Side-chain swaps in a minibinder against cyclic pyranopterin monophosphate synthase

The target was bacterial cyclic pyranopterin monophosphate synthase, an enzyme of molybdenum cofactor biosynthesis. The site was a helical surface of mixed hydrophobic and charged residues, bordered by loops and a strand.

Target sequence: MAEQKLTHVDASGEVTMVDVGDKAETRRRAVVRTRVLLGAETFALLRDSALPKGDVLTTAKIAGIMAAKRTWELIPMCHPLFLSKVDVRLTPVPADLSIEIEAEARTTGPTGVEMEALMAAQVAAMTVYDMCKAVQRDIRITDCRLVHKSGGKSGEFNEASGLS

Starting binder, a helical protein of 81 residues: SRERIVAEFKALLKTAAEIVDEAPALFVNNAEMRRFLFAAFFSLIEQDMRGEPEETIEEYKEKFRRKIEERIEEHRRALEQ

The target's helix ran from Thr58 past Ile62, Ile65 and Met66 to Lys69, Arg70 and Trp72, with Phe82 on a nearby loop. The binder faced it with its first three helices. Each mutant was built on the best design so far, called the current lead, and compared with it. All structures and outcomes were predicted by computer, and none was checked by experiment.

1. The first mutant was E8R/E22N/F36A/L37F. In the binder's first helix, Glu8 lay against target Phe82 and Glu22 formed a salt bridge with target Lys61. In its third, Phe36 covered target Thr59 and Ile62, and Leu37 grazed Ile62. With these swaps in place, the target was predicted to be engaged worse than by the starting design. The binder sat differently, with Phe37 against target Ile62 and Met66, Ala36 just reaching Met66, and Arg8 and Asn22 without steady partners. Losing a salt bridge and an aromatic contact may have outweighed the new packing.

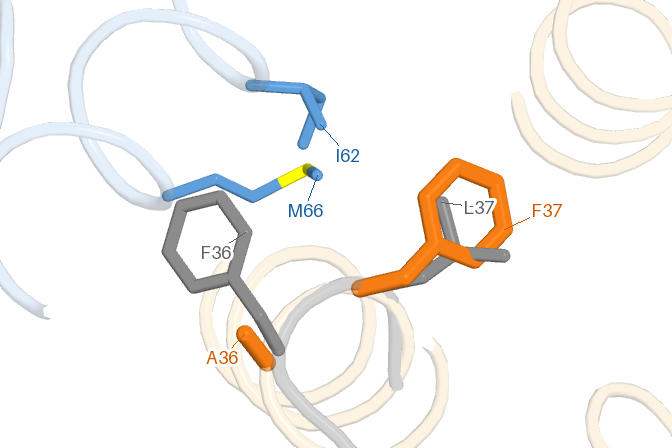
F36A/L37F near target Ile62 and Met66, with the old binder laid onto the new pose, old side chains gray, new ones orange and target residues blue. Only one of the repeated predictions is pictured each time, with dashes for its possible hydrogen bonds; a bond that most other predictions lack is treated as absent in the text.

2. Q47L replaced a third-helix glutamine that hydrogen-bonded to target Arg70 and the backbone of target Lys69. For this variant, the interface was predicted to bind far worse. No reliable binding arrangement emerged. Leucine's side chain cannot form hydrogen bonds, so the swap probably removed a polar anchor.

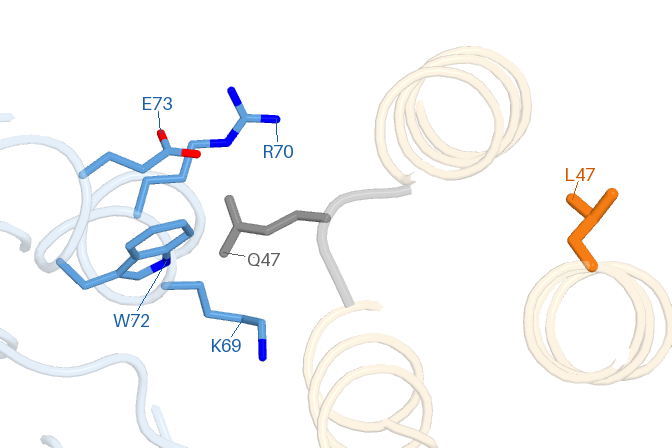
Q47L laid onto the earlier pose, beside target Lys69, Arg70, Trp72 and Glu73.

3. Here A17L/E70A was examined, changing residues in the binder's first and fourth helices that had no lasting contact with the target. Predicted binding was greatly diminished. The binder's placement became uncertain, which the contacts did not explain. An effect on its own fold was one possibility.

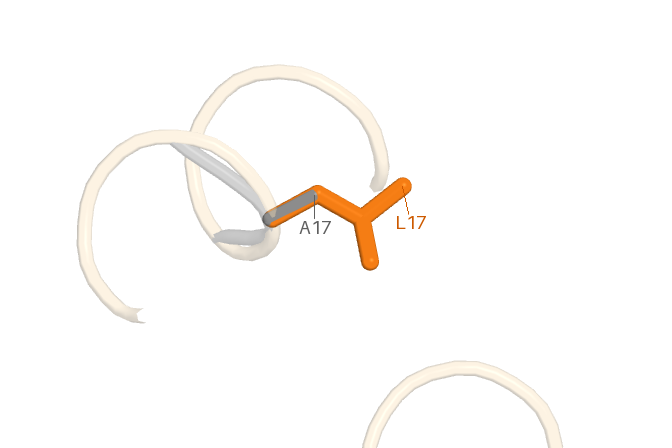
A17L laid onto the earlier pose, with no target residue near enough to draw.

4. A40I/S43E altered the third helix, where Ala40 rested on target Met66 and Ser43 hydrogen-bonded to target Arg70. For the binder in complex with the target, the pair was computed to reduce affinity sharply. The complex could not be modelled with confidence. Two larger side chains may have crowded the closely apposed helices, though neither swap was tested alone.

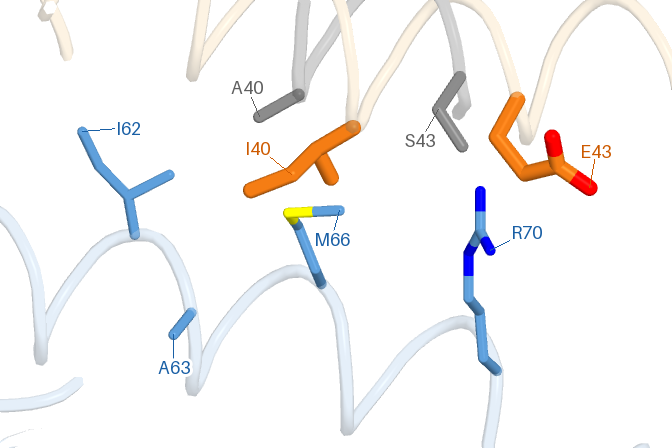
A40I/S43E laid onto the earlier pose, facing target Ile62, Met66 and Arg70.

5. F27L changed a second-helix phenylalanine that leaned on target Thr58. With F27L in place, predicted engagement of the target was far poorer than by the current lead. No dependable pose was found. Leucine is also hydrophobic, so the ring's size or flat shape probably mattered, either against the target or within the binder.

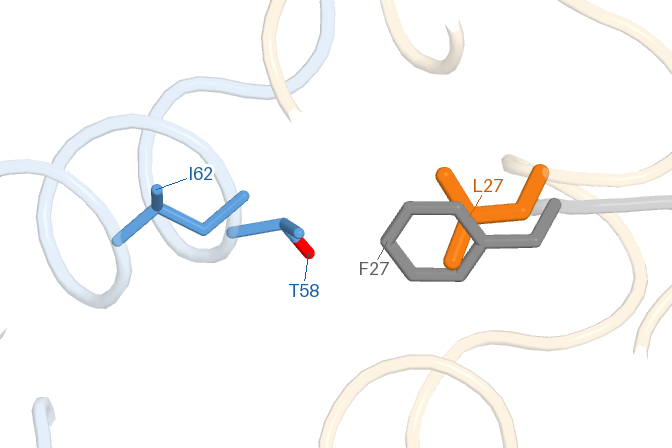
F27L beside target Thr58 and Ile62.

6. A31P put proline early in the third helix, replacing an alanine with no steady target partner. For this variant, the modelled interface bound far better, and it became the current lead. Pro31 made no steady contact either, so the benefit appeared indirect. Proline restricts the backbone and is often well suited to a helix's first turn, where it may have steadied the binding surface.

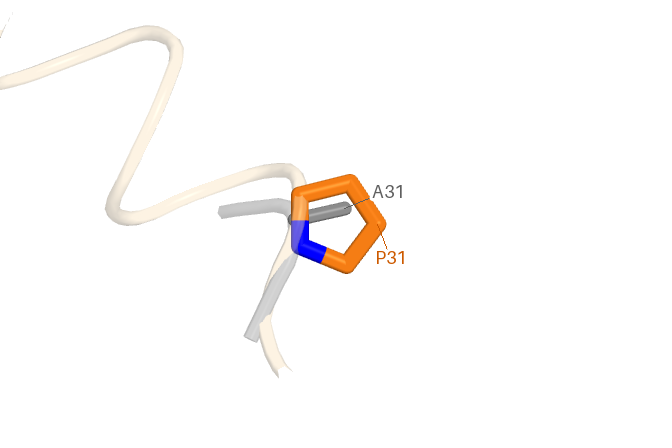
A31P, with no target residue near enough to draw.

7. Here D48Y was examined, at a third-helix aspartate that formed a salt bridge with target Lys69. Computed binding fell steeply, and the binder had no well-defined position. Tyrosine removed a negative charge and added a bulky ring, either of which could have been costly beside the lysine.

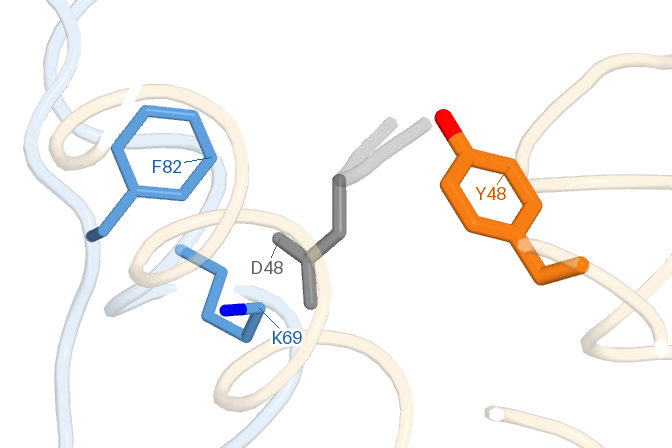
D48Y laid onto the earlier pose, near target Lys69 and Phe82.

8. E8I/D48N changed two binder acids that both formed salt bridges with target Lys69 in the current lead, with Glu8 also touching target Phe82. In the complex, this was predicted to be a strongly affinity-reducing change. No trustworthy pose resulted. Asparagine roughly preserves aspartate's shape, which suggested that charge around the lysine mattered, although the isoleucine could also have contributed.

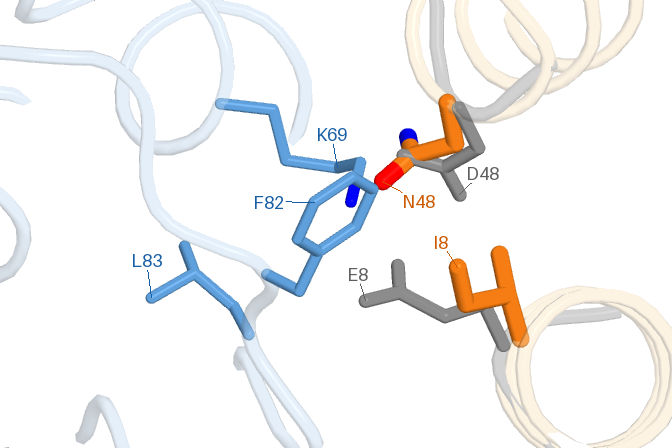
E8I/D48N laid onto the earlier pose, near target Lys69, Phe82 and Leu83.

9. R4Y/E8P/L26F/F36A spanned three binder helices. Arg4 and Glu8 had contacted target Phe82, Leu26 had met target Asp55 and Thr58, and Phe36 had covered target Thr59 and Ile62. With these swaps in place, the target was expected to be engaged far worse. The binder could not be placed reliably. Proline within the first helix may have distorted it, and alanine removed a large hydrophobic surface, but the effects could not be separated.

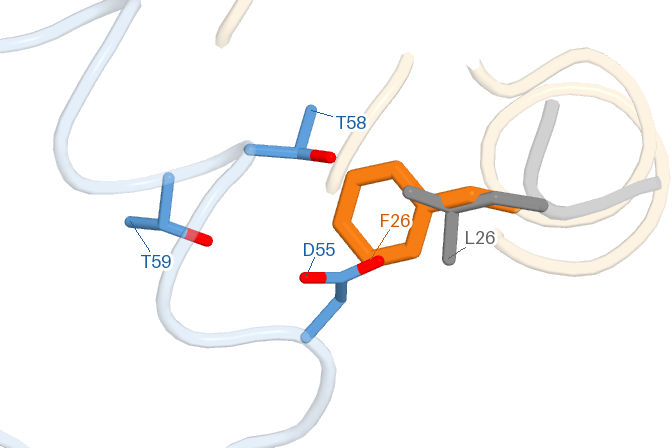
L26F beside target Asp55, Thr58 and Thr59.

10. S43E/L44E replaced binder Ser43, hydrogen-bonded to target Arg70, and Leu44, nestled against target Met66 and Lys69. For this variant, the interface was predicted to bind much more weakly. Both glutamates formed salt bridges with Arg70, Glu44 kept leucine's neighbors, and binder Phe41 reached Met66. However, binder Arg4 left Phe82, and binder Glu8 and Gln47 lost their polar links to Lys69. The new bridges apparently could not repay those losses and the cost of putting charge beside methionine.

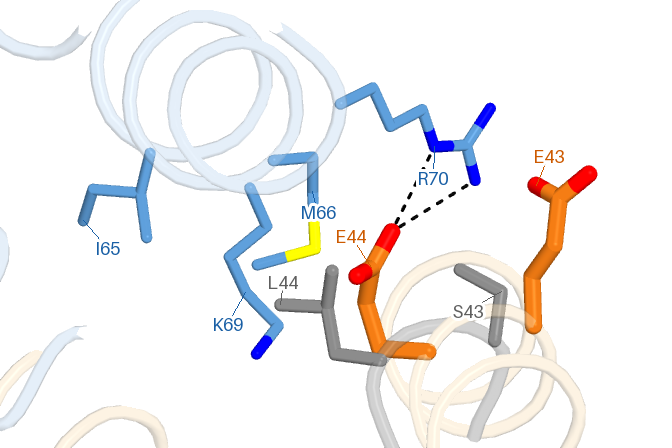
S43E/L44E facing target Ile65, Met66, Lys69 and Arg70.

11. Here L37P/L44F was examined. Binder Leu37 had brushed target Ile62, while Leu44 had sat against target Met66 and Lys69. Modelled binding was severely diminished, and no convincing complex formed. Proline may have disrupted the third helix well beyond its first turn, and phenylalanine may have fitted poorly in leucine's space.

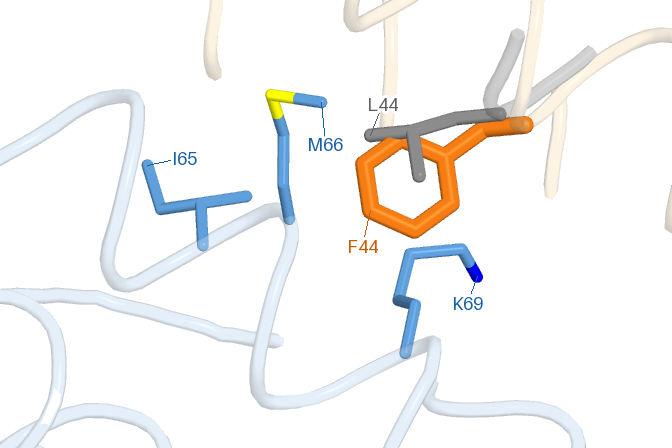
L44F laid onto the earlier pose, near target Ile65, Met66 and Lys69.

12. L44Y changed only that same leucine beside target Met66 and Lys69. For the bound complex, the swap was predicted to lower affinity greatly. Tyr44 kept both contacts and added target Ile65, while binder Leu37 settled against target Ile62. Yet binder Leu12 lost contact with Lys69, and Gln47 lost its hydrogen bond to that residue's backbone. The larger ring probably displaced neighboring interactions worth more than those it added.

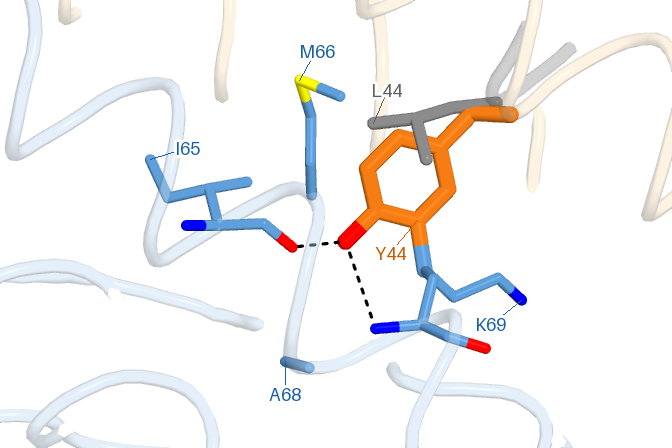
L44Y among target Ile65, Met66, Ala68 and Lys69.

13. L26V/A40S changed binder Leu26, which lay against target Asp55 and Thr58, and Ala40, which met target Met66. With both in place, the target was predicted to be engaged better, and this mutant became the current lead, retaining A31P. Val26 contacted target Gly54 and Thr58, and Ser40 stayed against Met66. Compact side chains may have allowed a closer fit, but neither swap could be credited alone.

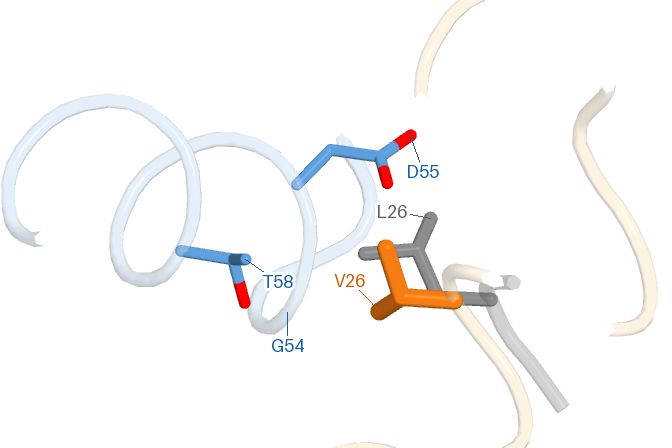
L26V beside target Gly54, Asp55 and Thr58.

14. A23P/M33A altered a binder loop alanine that skimmed target Thr58 and a third-helix methionine that pressed against it. For this variant, the computed interface bound far worse. Its geometry was left unresolved. Shortening the methionine may have left a gap, or proline may have forced an unsuitable turn in the loop.

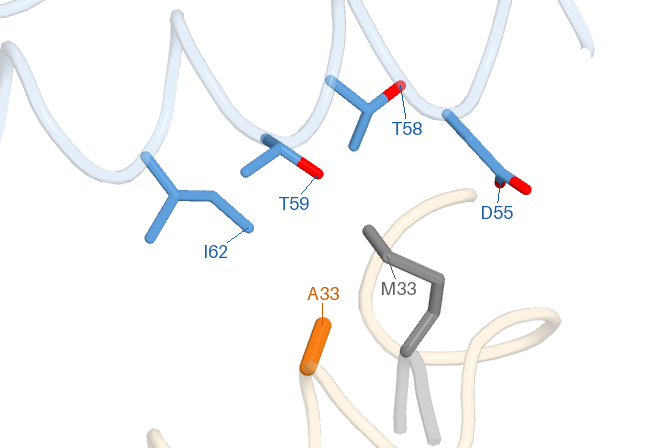
M33A laid onto the earlier pose, near target Asp55, Thr58, Thr59 and Ile62.

15. Here A11V was examined, enlarging a first-helix alanine that only just reached target Leu83 and Ser84. Binding was predicted to be greatly diminished. No pose was certain enough to read new contacts from, so the reason remained unclear.

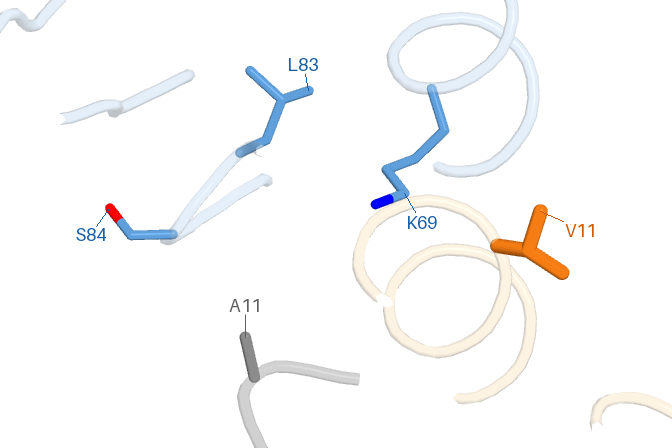
A11V laid onto the earlier pose, near target Lys69, Leu83 and Ser84.

16. A11V/F38L/F42Y/E69D combined the same swap near target Leu83 and Ser84 with three in the binder's third and fourth helices, at positions lacking steady target contacts. For the binder in complex with the target, the set was predicted to enhance affinity, and all four were carried forward. Val11 lay against target Phe82 and Ser84, while the other three still had no steady partners. Binder Ala7 gained contact with Phe82, and Leu37 with target Ile62. Since A11V alone had fared badly, its companions may have adjusted the helices to accommodate it.

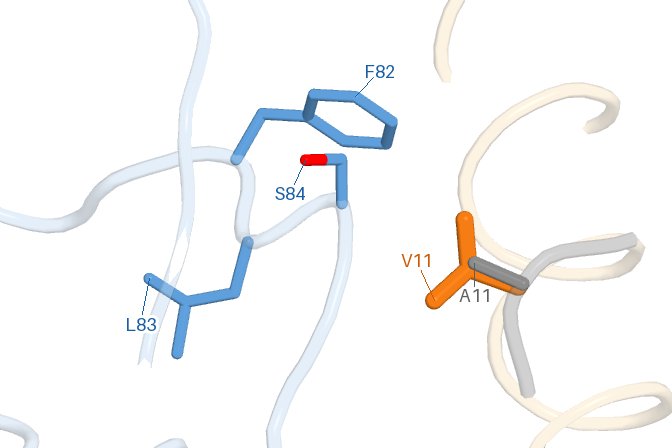
A11V beside target Phe82, Leu83 and Ser84.

17. E8A/Q47K replaced binder Glu8, resting on target Phe82, and Gln47, which now touched target Trp72 and hydrogen-bonded to the backbone of target Lys69. With these swaps in place, modelled engagement was far worse than by the current lead. Ala8 still met Phe82, but binder Ala7 no longer did. Lys47 exchanged glutamine's contacts for a salt bridge with target Glu73. As with Q47L, losing the backbone hydrogen bond was a plausible cause, though E8A may have shared the blame.

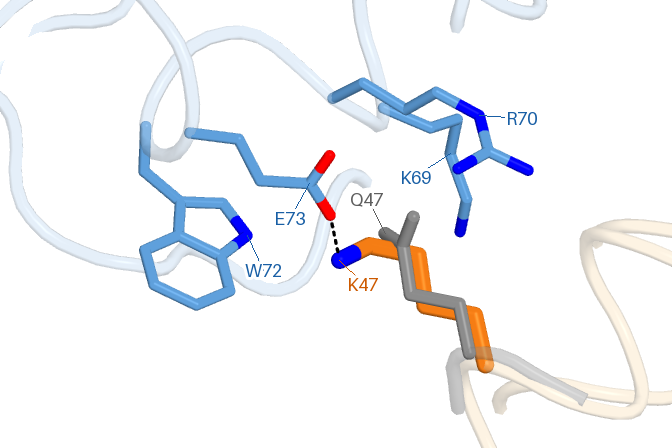
Q47K near target Lys69, Arg70, Trp72 and Glu73.

18. V26L/R50A restored leucine where binder Val26 touched target Asp55 and Thr58, and shortened a loop arginine lying against target Trp72. For this variant, the interface was predicted to bind about the same, and the current lead was kept. Leu26 contacted Thr58, Ala50 had no steady partner, and binder Gln47 regained a hydrogen bond to target Arg70. Either both positions were tolerant or the gains and losses cancelled.

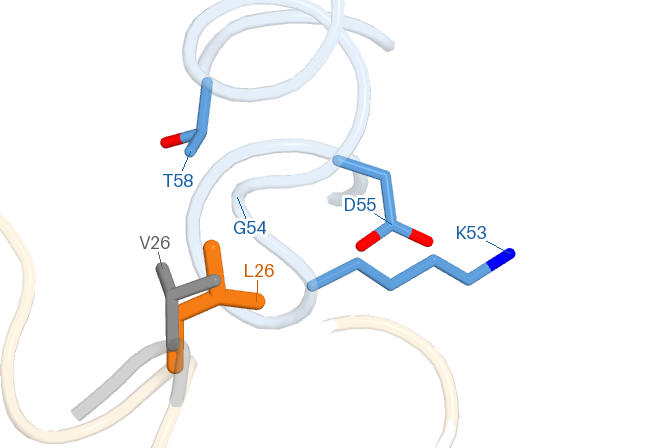
V26L beside target Lys53, Gly54, Asp55 and Thr58.

The best design overall was mutant 16, carrying A11V/L26V/A31P/F38L/A40S/F42Y/E69D. Its interface was modelled confidently, and it was predicted to bind far better than the starting design.

Final sequence: SRERIVAEFKVLLKTAAEIVDEAPAVFVNNPEMRRFLLASFYSLIEQDMRGEPEETIEEYKEKFRRKIDERIEEHRRALEQ

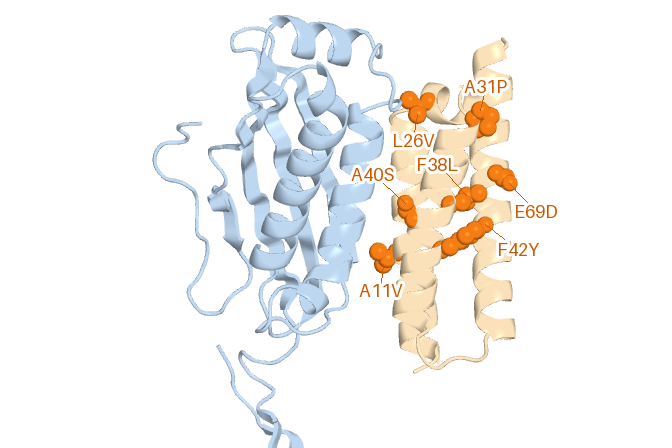
The whole final complex, with the target pale blue, the binder pale orange and side chains that differ from the start as orange spheres.

The predictions favored a hydrophobic strip along the target's helix. Binder Phe27 and Met33 covered target Thr58, binder Ile19, Phe36 and Leu37 surrounded target Ile62, and binder Leu44 met target Met66 and Lys69. Single swaps supported phenylalanine over leucine at position 27 and leucine over tyrosine at 44. Every lead had a small residue at 40, facing Met66, while 26 accepted valine or leucine. Binder Ala7, Glu8 and Val11 covered target Phe82, although that valine was favored only with its accompanying swaps.

Around this strip, the favored designs kept specific polar partners: Asp48 for the charge of target Lys69, Gln47 for its backbone, Ser43 for target Arg70 and Glu22 for target Lys61. Only the first two were tested singly. Away from the contacts, proline at binder position 31 gave a large predicted gain by itself, whereas combinations with proline at 8, 23 or 37 were disfavored. The predictions also argued against combinations that trimmed binder Met33 or Phe36 to alanine, against aromatic or acidic residues at 44, and against adding contacts at the expense of those around target Lys69.